The target is a DUF4259 domain-containing protein from Clostridia.

Target sequence: MGIWGLDIYDDDLAMDIKREFEEYLEQGMDENEALEEVIFNNDSLLEEVEECGTFILVLGVLLKENQITNSKIDKLLRELKNNKEYWNYVRDNSNDLYESRMDLLKELI

Starting binder: STRGLPPAGRIAERIRRTRISVETYTFLSQQLRAAVATGASAGTYNLAKSLLEGFKASRREERAQHEAEVEAEKQQ

A model of the two together, with the target as the first chain:
Amino acid sequence: MGIWGLDIYDDDLAMDIKREFEEYLEQGMDENEALEEVIFNNDSLLEEVEECGTFILVLGVLLKENQITNSKIDKLLRELKNNKEYWNYVRDNSNDLYESRMDLLKELI
Amino acid sequence: STRGLPPAGRIAERIRRTRISVETYTFLSQQLRAAVATGASAGTYNLAKSLLEGFKASRREERAQHEAEVEAEKQQ
């Protein structure tokens, strides 16, 4: 089993999103409410080619870690698969990162 | 990411949204927990619970409205 969750969490943005989600849980929010609030507060990241993939991937990881489903996040993951601009950006910066994140996406879909 | 942060305006907006939501949930949750811990009357407990559940419902409505607005912008 790969250590895909730790790779994504080496990213400061991903850790910030996870921490926000955990804060909502600590306050008594259920997991679905917490994820929906995270999406609402951070949806502008979807417009950023450099950050959209990290945001979508960490949302997918949070679904798996908490054994929940969310059709909005499922749709975002499928759209990320075909987002050539994002994948070109990642590949241009690091082949290792590209392979790691593509492997992670495959596990989340 | 060590690559940098979103543009400054987006960072400020994200911080405001996050802080408001967390503070409100914390306050309402603490009021409900205090009502339980002190053995408050049923009326006090029911009010605290109603405020927390009302806030959750208000948040669901706001998120749904925002999602509809984003979807409408995509159709234009």

Every structure and verdict here reflects how a prediction model sees the interface, and none comes from an experiment.

The first candidate makes the edit R59D in the binder's second helix, and it is expected to hurt. In the parent, meaning the best design so far, R59 forms a salt bridge with the target's E37 and rests against its F40. With aspartate, the binder has no reliable predicted placement, plausibly because a negative charge now faces another acid.

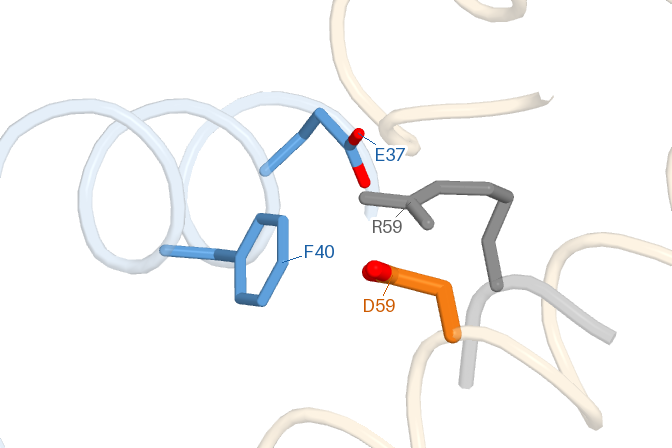
R59D is overlaid on the parent's pose near target E37 and F40, with the old side chain gray, the new one orange and target residues blue. The close-ups each come from a single predicted structure, whose polar contacts are dashed; the description keeps to bonds found in a majority of the models.

V22L, in the first helix, is expected to make little difference. Valine touches the target's Y24, and the longer leucine reaches its E23 too, while binder R60 stops packing against target E33. The parent stays.

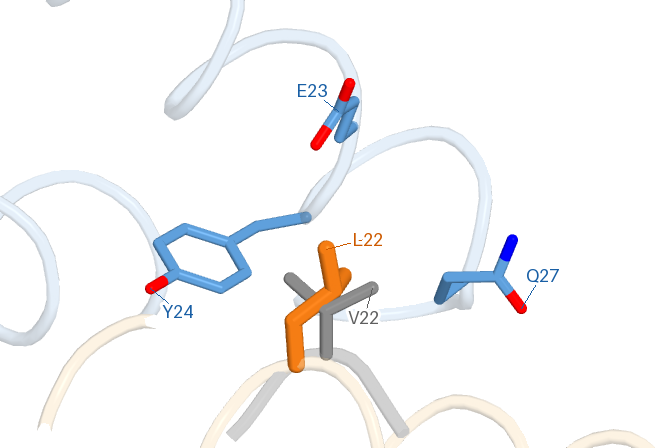
V22L is shown with target E23, Y24 and Q27.

Pairing T26Q with R59V is expected to hurt. The parent's T26 hydrogen-bonds to target Q27, and valine at 59 cannot replace the salt bridge to target E37. This candidate's placement is too uncertain to read new contacts from, and neither edit can be blamed alone.

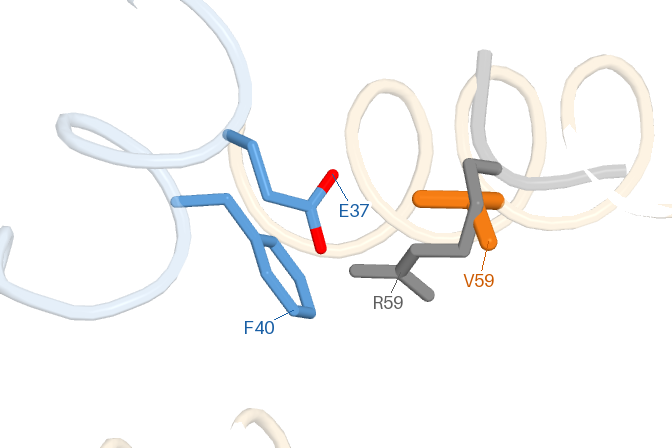
R59V is overlaid on the parent's pose beside target E37 and F40.

R59I with V70R is also expected to hurt. Binder V70 only grazes target D43, whereas replacing R59 again removes a salt bridge, and no dependable binding position emerges. The shared loss of R59 is the likelier cause, though V70R may contribute.

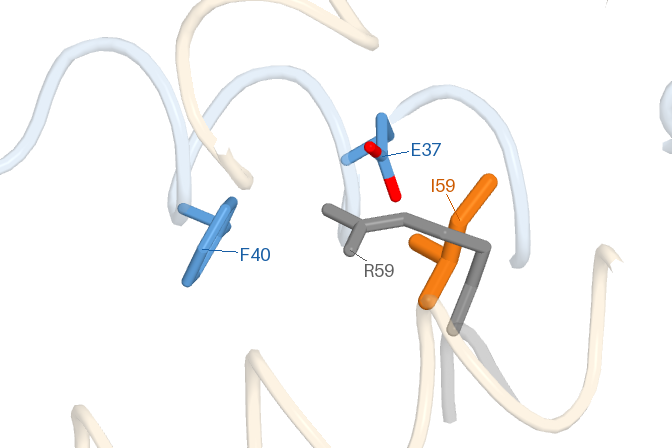
R59I is overlaid on the parent's pose next to target E37 and F40.

R3F, in a loop near the binder's N-terminus, is expected to be neutral. The arginine has no consistent partner, and the phenylalanine just brushes target I3. The binder shifts on the target without a predicted benefit, so the edit is dropped.

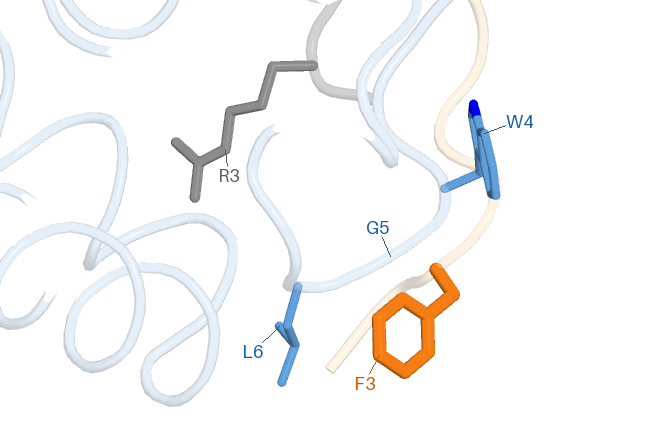
R3F is shown near target W4, G5 and L6, with the parent overlaid on the new pose.

K56M, in the second helix, is expected to help a great deal. Lysine makes only glancing contact with target E33, while methionine settles against both E33 and M29. Its flexible, nonpolar chain probably suits the target's methionine and the carbon stem of the glutamate.

The binder's first helix gains too: S21 adds a hydrogen bond to target N41, and Y25 now lies against target G28 and bonds to its backbone. This candidate becomes the parent.

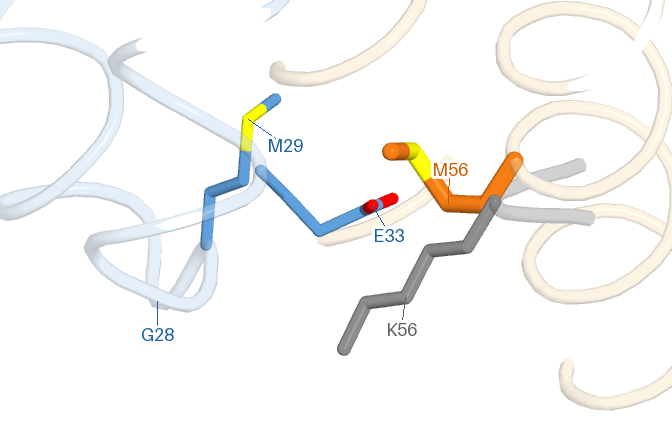
K56M is shown with target G28, M29 and E33.

Together, P6S and Y25F are expected to help. Binder position 6 sits in a loop and has no lasting target contact either way. At 25, phenylalanine keeps the ring against target Q27, G28 and M29 but gives up tyrosine's hydrogen bonds to the G28 and M29 backbone. That suggests the ring matters more than the hydroxyl, although the contacts do not explain the gain or show which edit supplies it. Both are carried forward.

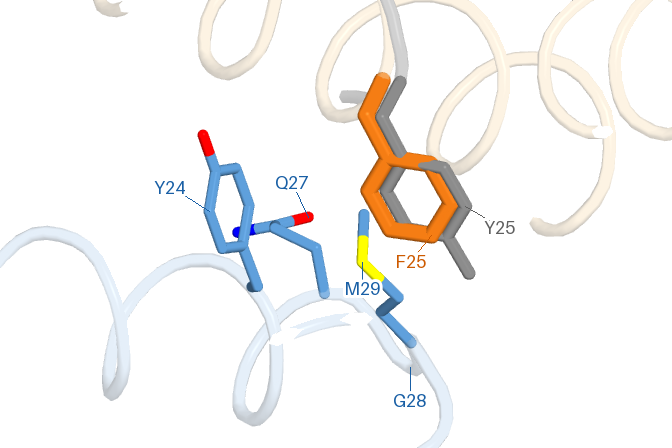
Y25F is shown with target Y24, Q27, G28 and M29.

The first-helix edit R14N is expected to hurt. Arginine lies along the target's N42 and L45. Asparagine keeps N42, picks up N41 and hydrogen-bonds to S44, but no longer reaches L45. The new contacts may be a poor trade for arginine's length and positive charge on an acidic target.

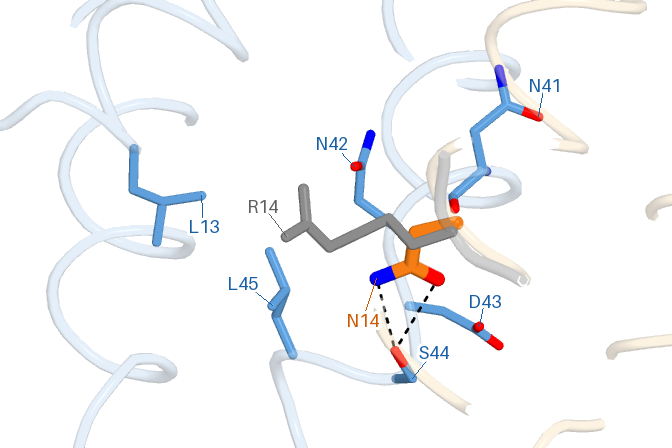
R14N is shown with target L13 and N41 through L45.

Combining S21R and E67M is expected to hurt badly. The small S21 fits against target Y24 and E37 and hydrogen-bonds to E37 and N41. Binder E67 forms a salt bridge with target K72, though it also sits near the like-charged E36. The edited binder cannot be placed with confidence. Arginine may crowd the serine's site, the lost bridge may matter, or both.

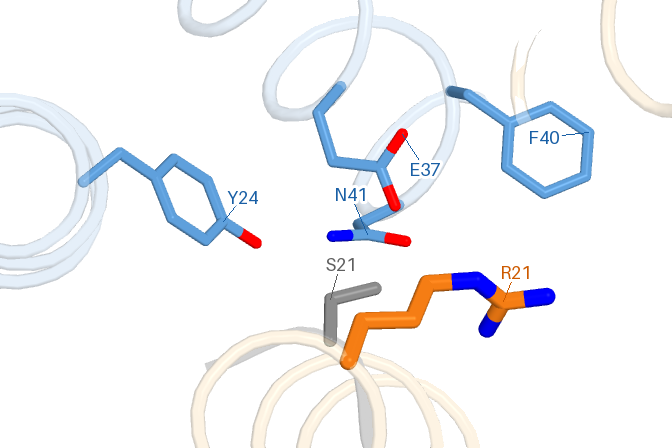
S21R is shown with target Y24, E37, F40 and N41.

With R59H, the change is expected to hurt severely. The parent's arginine lies against target E37 and F40 and pairs with the charge of E37, while the histidine version has no trustworthy placement. Histidine is shorter and mostly uncharged, so, like the earlier replacements here, it probably cannot supply a positive charge at the needed distance.

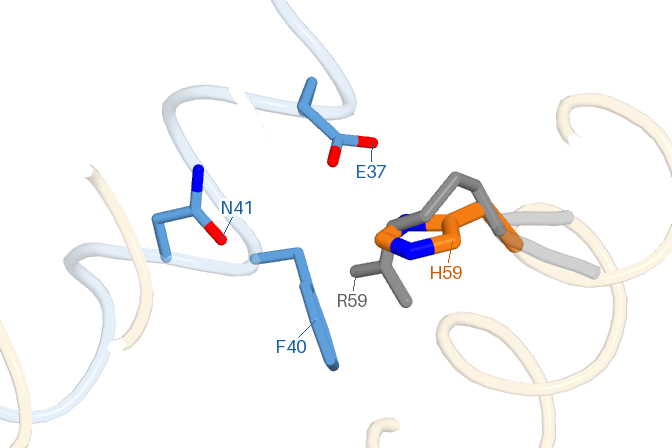
R59H is shown with target E37, F40 and N41.

F25M is expected to hurt a lot. Methionine still meets target Q27 and M29 but misses G28 between them. Hydrogen bonds also disappear from binder T18 to target E20 and from binder R33 to the target's Q27 backbone. A flat ring may cover this glycine-containing turn in a way that a flexible chain cannot.

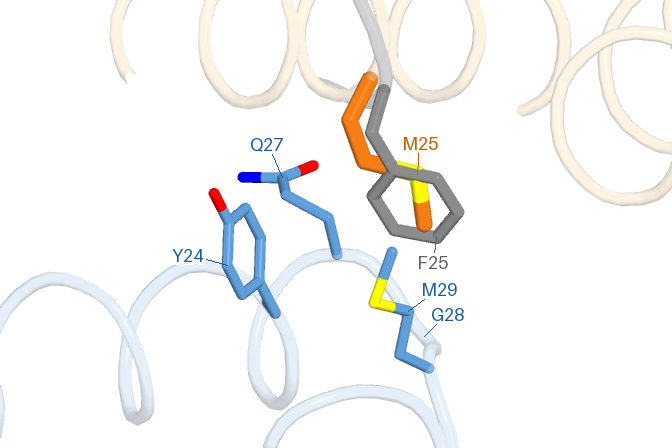
F25M is shown with target Y24, Q27, G28 and M29.

A candidate carrying V22I and F25L is likewise expected to hurt greatly. Isoleucine at 22 adds target E23 to the existing Y24 contact. Leucine at 25 touches target Y24, Q27 and M29 but loses G28, and binder R33 again lets go of the Q27 backbone. The resemblance to F25M points toward the missing ring, though neither edit is tested alone.

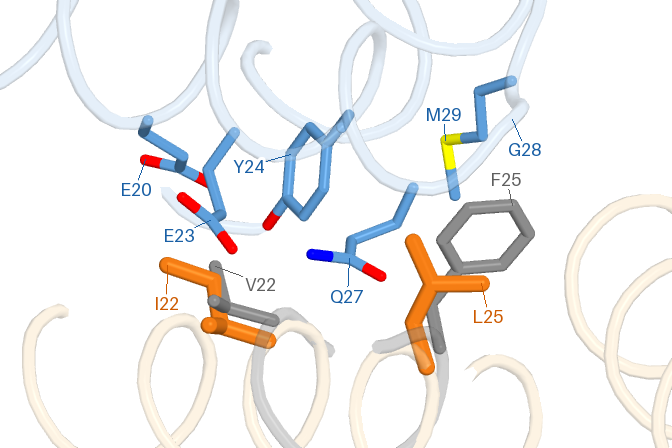
V22I and F25L are shown with target E20, E23, Y24 and Q27 through M29.

H66R, in the second helix, is expected to leave things about as they are. Both side chains lean on target F40. Histidine also touches and hydrogen-bonds to target D43, where arginine forms a salt bridge instead. One polar link seems to stand in for the other, and the parent keeps H66.

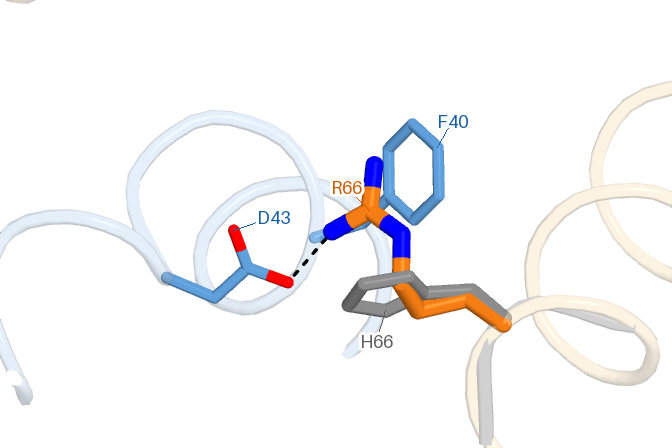
H66R is shown with target F40 and D43.

From T26Y, no real change is expected. Tyrosine rests on target Q27 just as threonine does, finding no new partner despite its size, and binder R59 loses its contact with target F40. The edit is not kept.

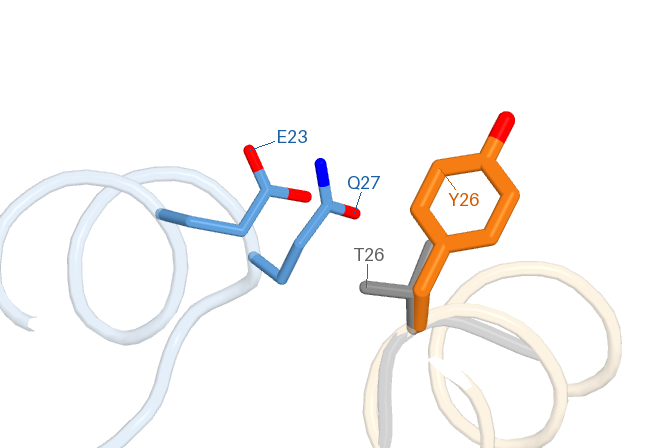
T26Y is shown with target E23 and Q27.

The pair I11E and E62L is expected to help. In the first helix, I11 has no regular target contact, and its replacement puts a negative charge near target E51, hardly an obvious advantage. In the second, L62 sits against target F40 as the glutamate did, but a nonpolar side chain is plausibly a better neighbor for that ring.

Elsewhere, hydrogen bonds form from binder S21 to target Y24 and from binder R59 to target N41. R59 also comes away from F40, and binder T18 loses its bond to target E20. Credit cannot be divided between the edits, and both enter the new parent.

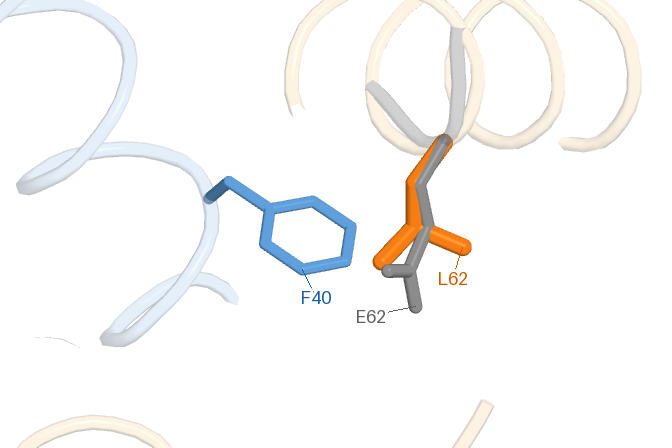
E62L is shown with target F40.

T26S is expected to neither help nor hurt. Serine preserves the contact with target Q27, and binder H66 adds packing against target D43. Since both serine and tyrosine are tolerated, size seems to matter little at 26. The parent is unchanged.

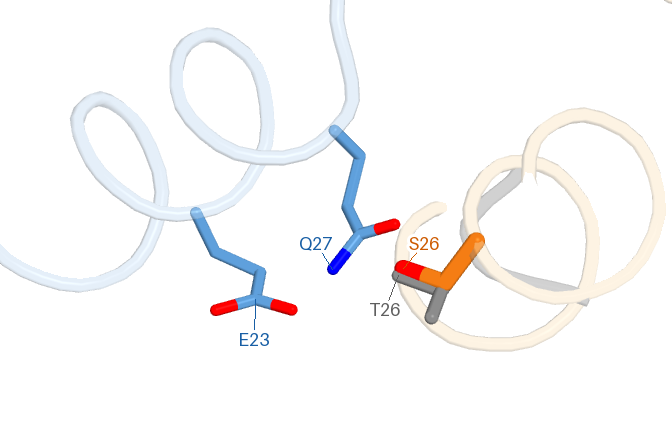
T26S is shown with target E23 and Q27.

Applying E11I and M56K restores two starting residues, and it is expected to hurt substantially. Isoleucine removes the like-charge pairing with target E51, but lysine loses target M29 and only skims E33. Binder H66 gains packing on target D43, while binder R14 loses a hydrogen bond to target N42 and binder R59 no longer packs against target E37. Given the large effect of K56M alone, losing methionine is the likely main cause, though E11I may play a part.

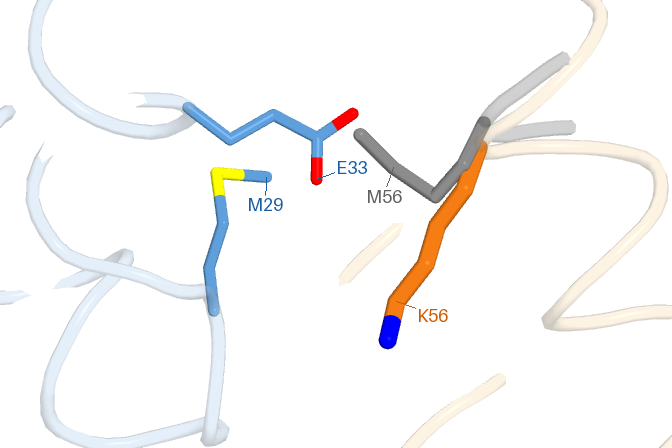
M56K is shown with target M29 and E33.

The best design overall carries P6S, I11E, Y25F, K56M and E62L. It is predicted to be far better than the starting binder, and its interface is modelled with confidence.

Final binder: STRGLSPAGREAERIRRTRISVETFTFLSQQLRAAVATGASAGTYNLAKSLLEGFMASRRELRAQHEAEVEAEKQQ

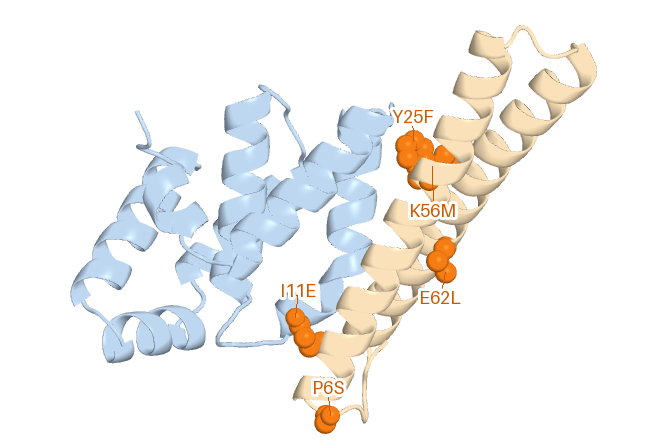
The whole final complex is shown with the target pale blue, the binder pale orange and side chains that differ from the start as orange spheres.

For this target, the predictions favor nonpolar packing around its M29, supported by positive charges facing its acidic residues. The clearest preferences on the binder are methionine over lysine at 56, an aromatic ring at 25 across target Q27 to M29, and arginine at 59 paired with target E37. Arginine is also preferred to asparagine at 14. A small hydrogen-bonding residue at 21 and leucine at 62, beside target F40, look useful, but that evidence comes from paired edits. Binder R10, R17, R60 and R63 form further salt bridges in the model and remain untested.

Binder positions 3, 22, 26 and 66 accept the single edits tried without improving. The changes the predictions argue against are removing R59, shortening R14, returning lysine to 56 and replacing the ring at 25 with a nonaromatic chain, even a hydrophobic one.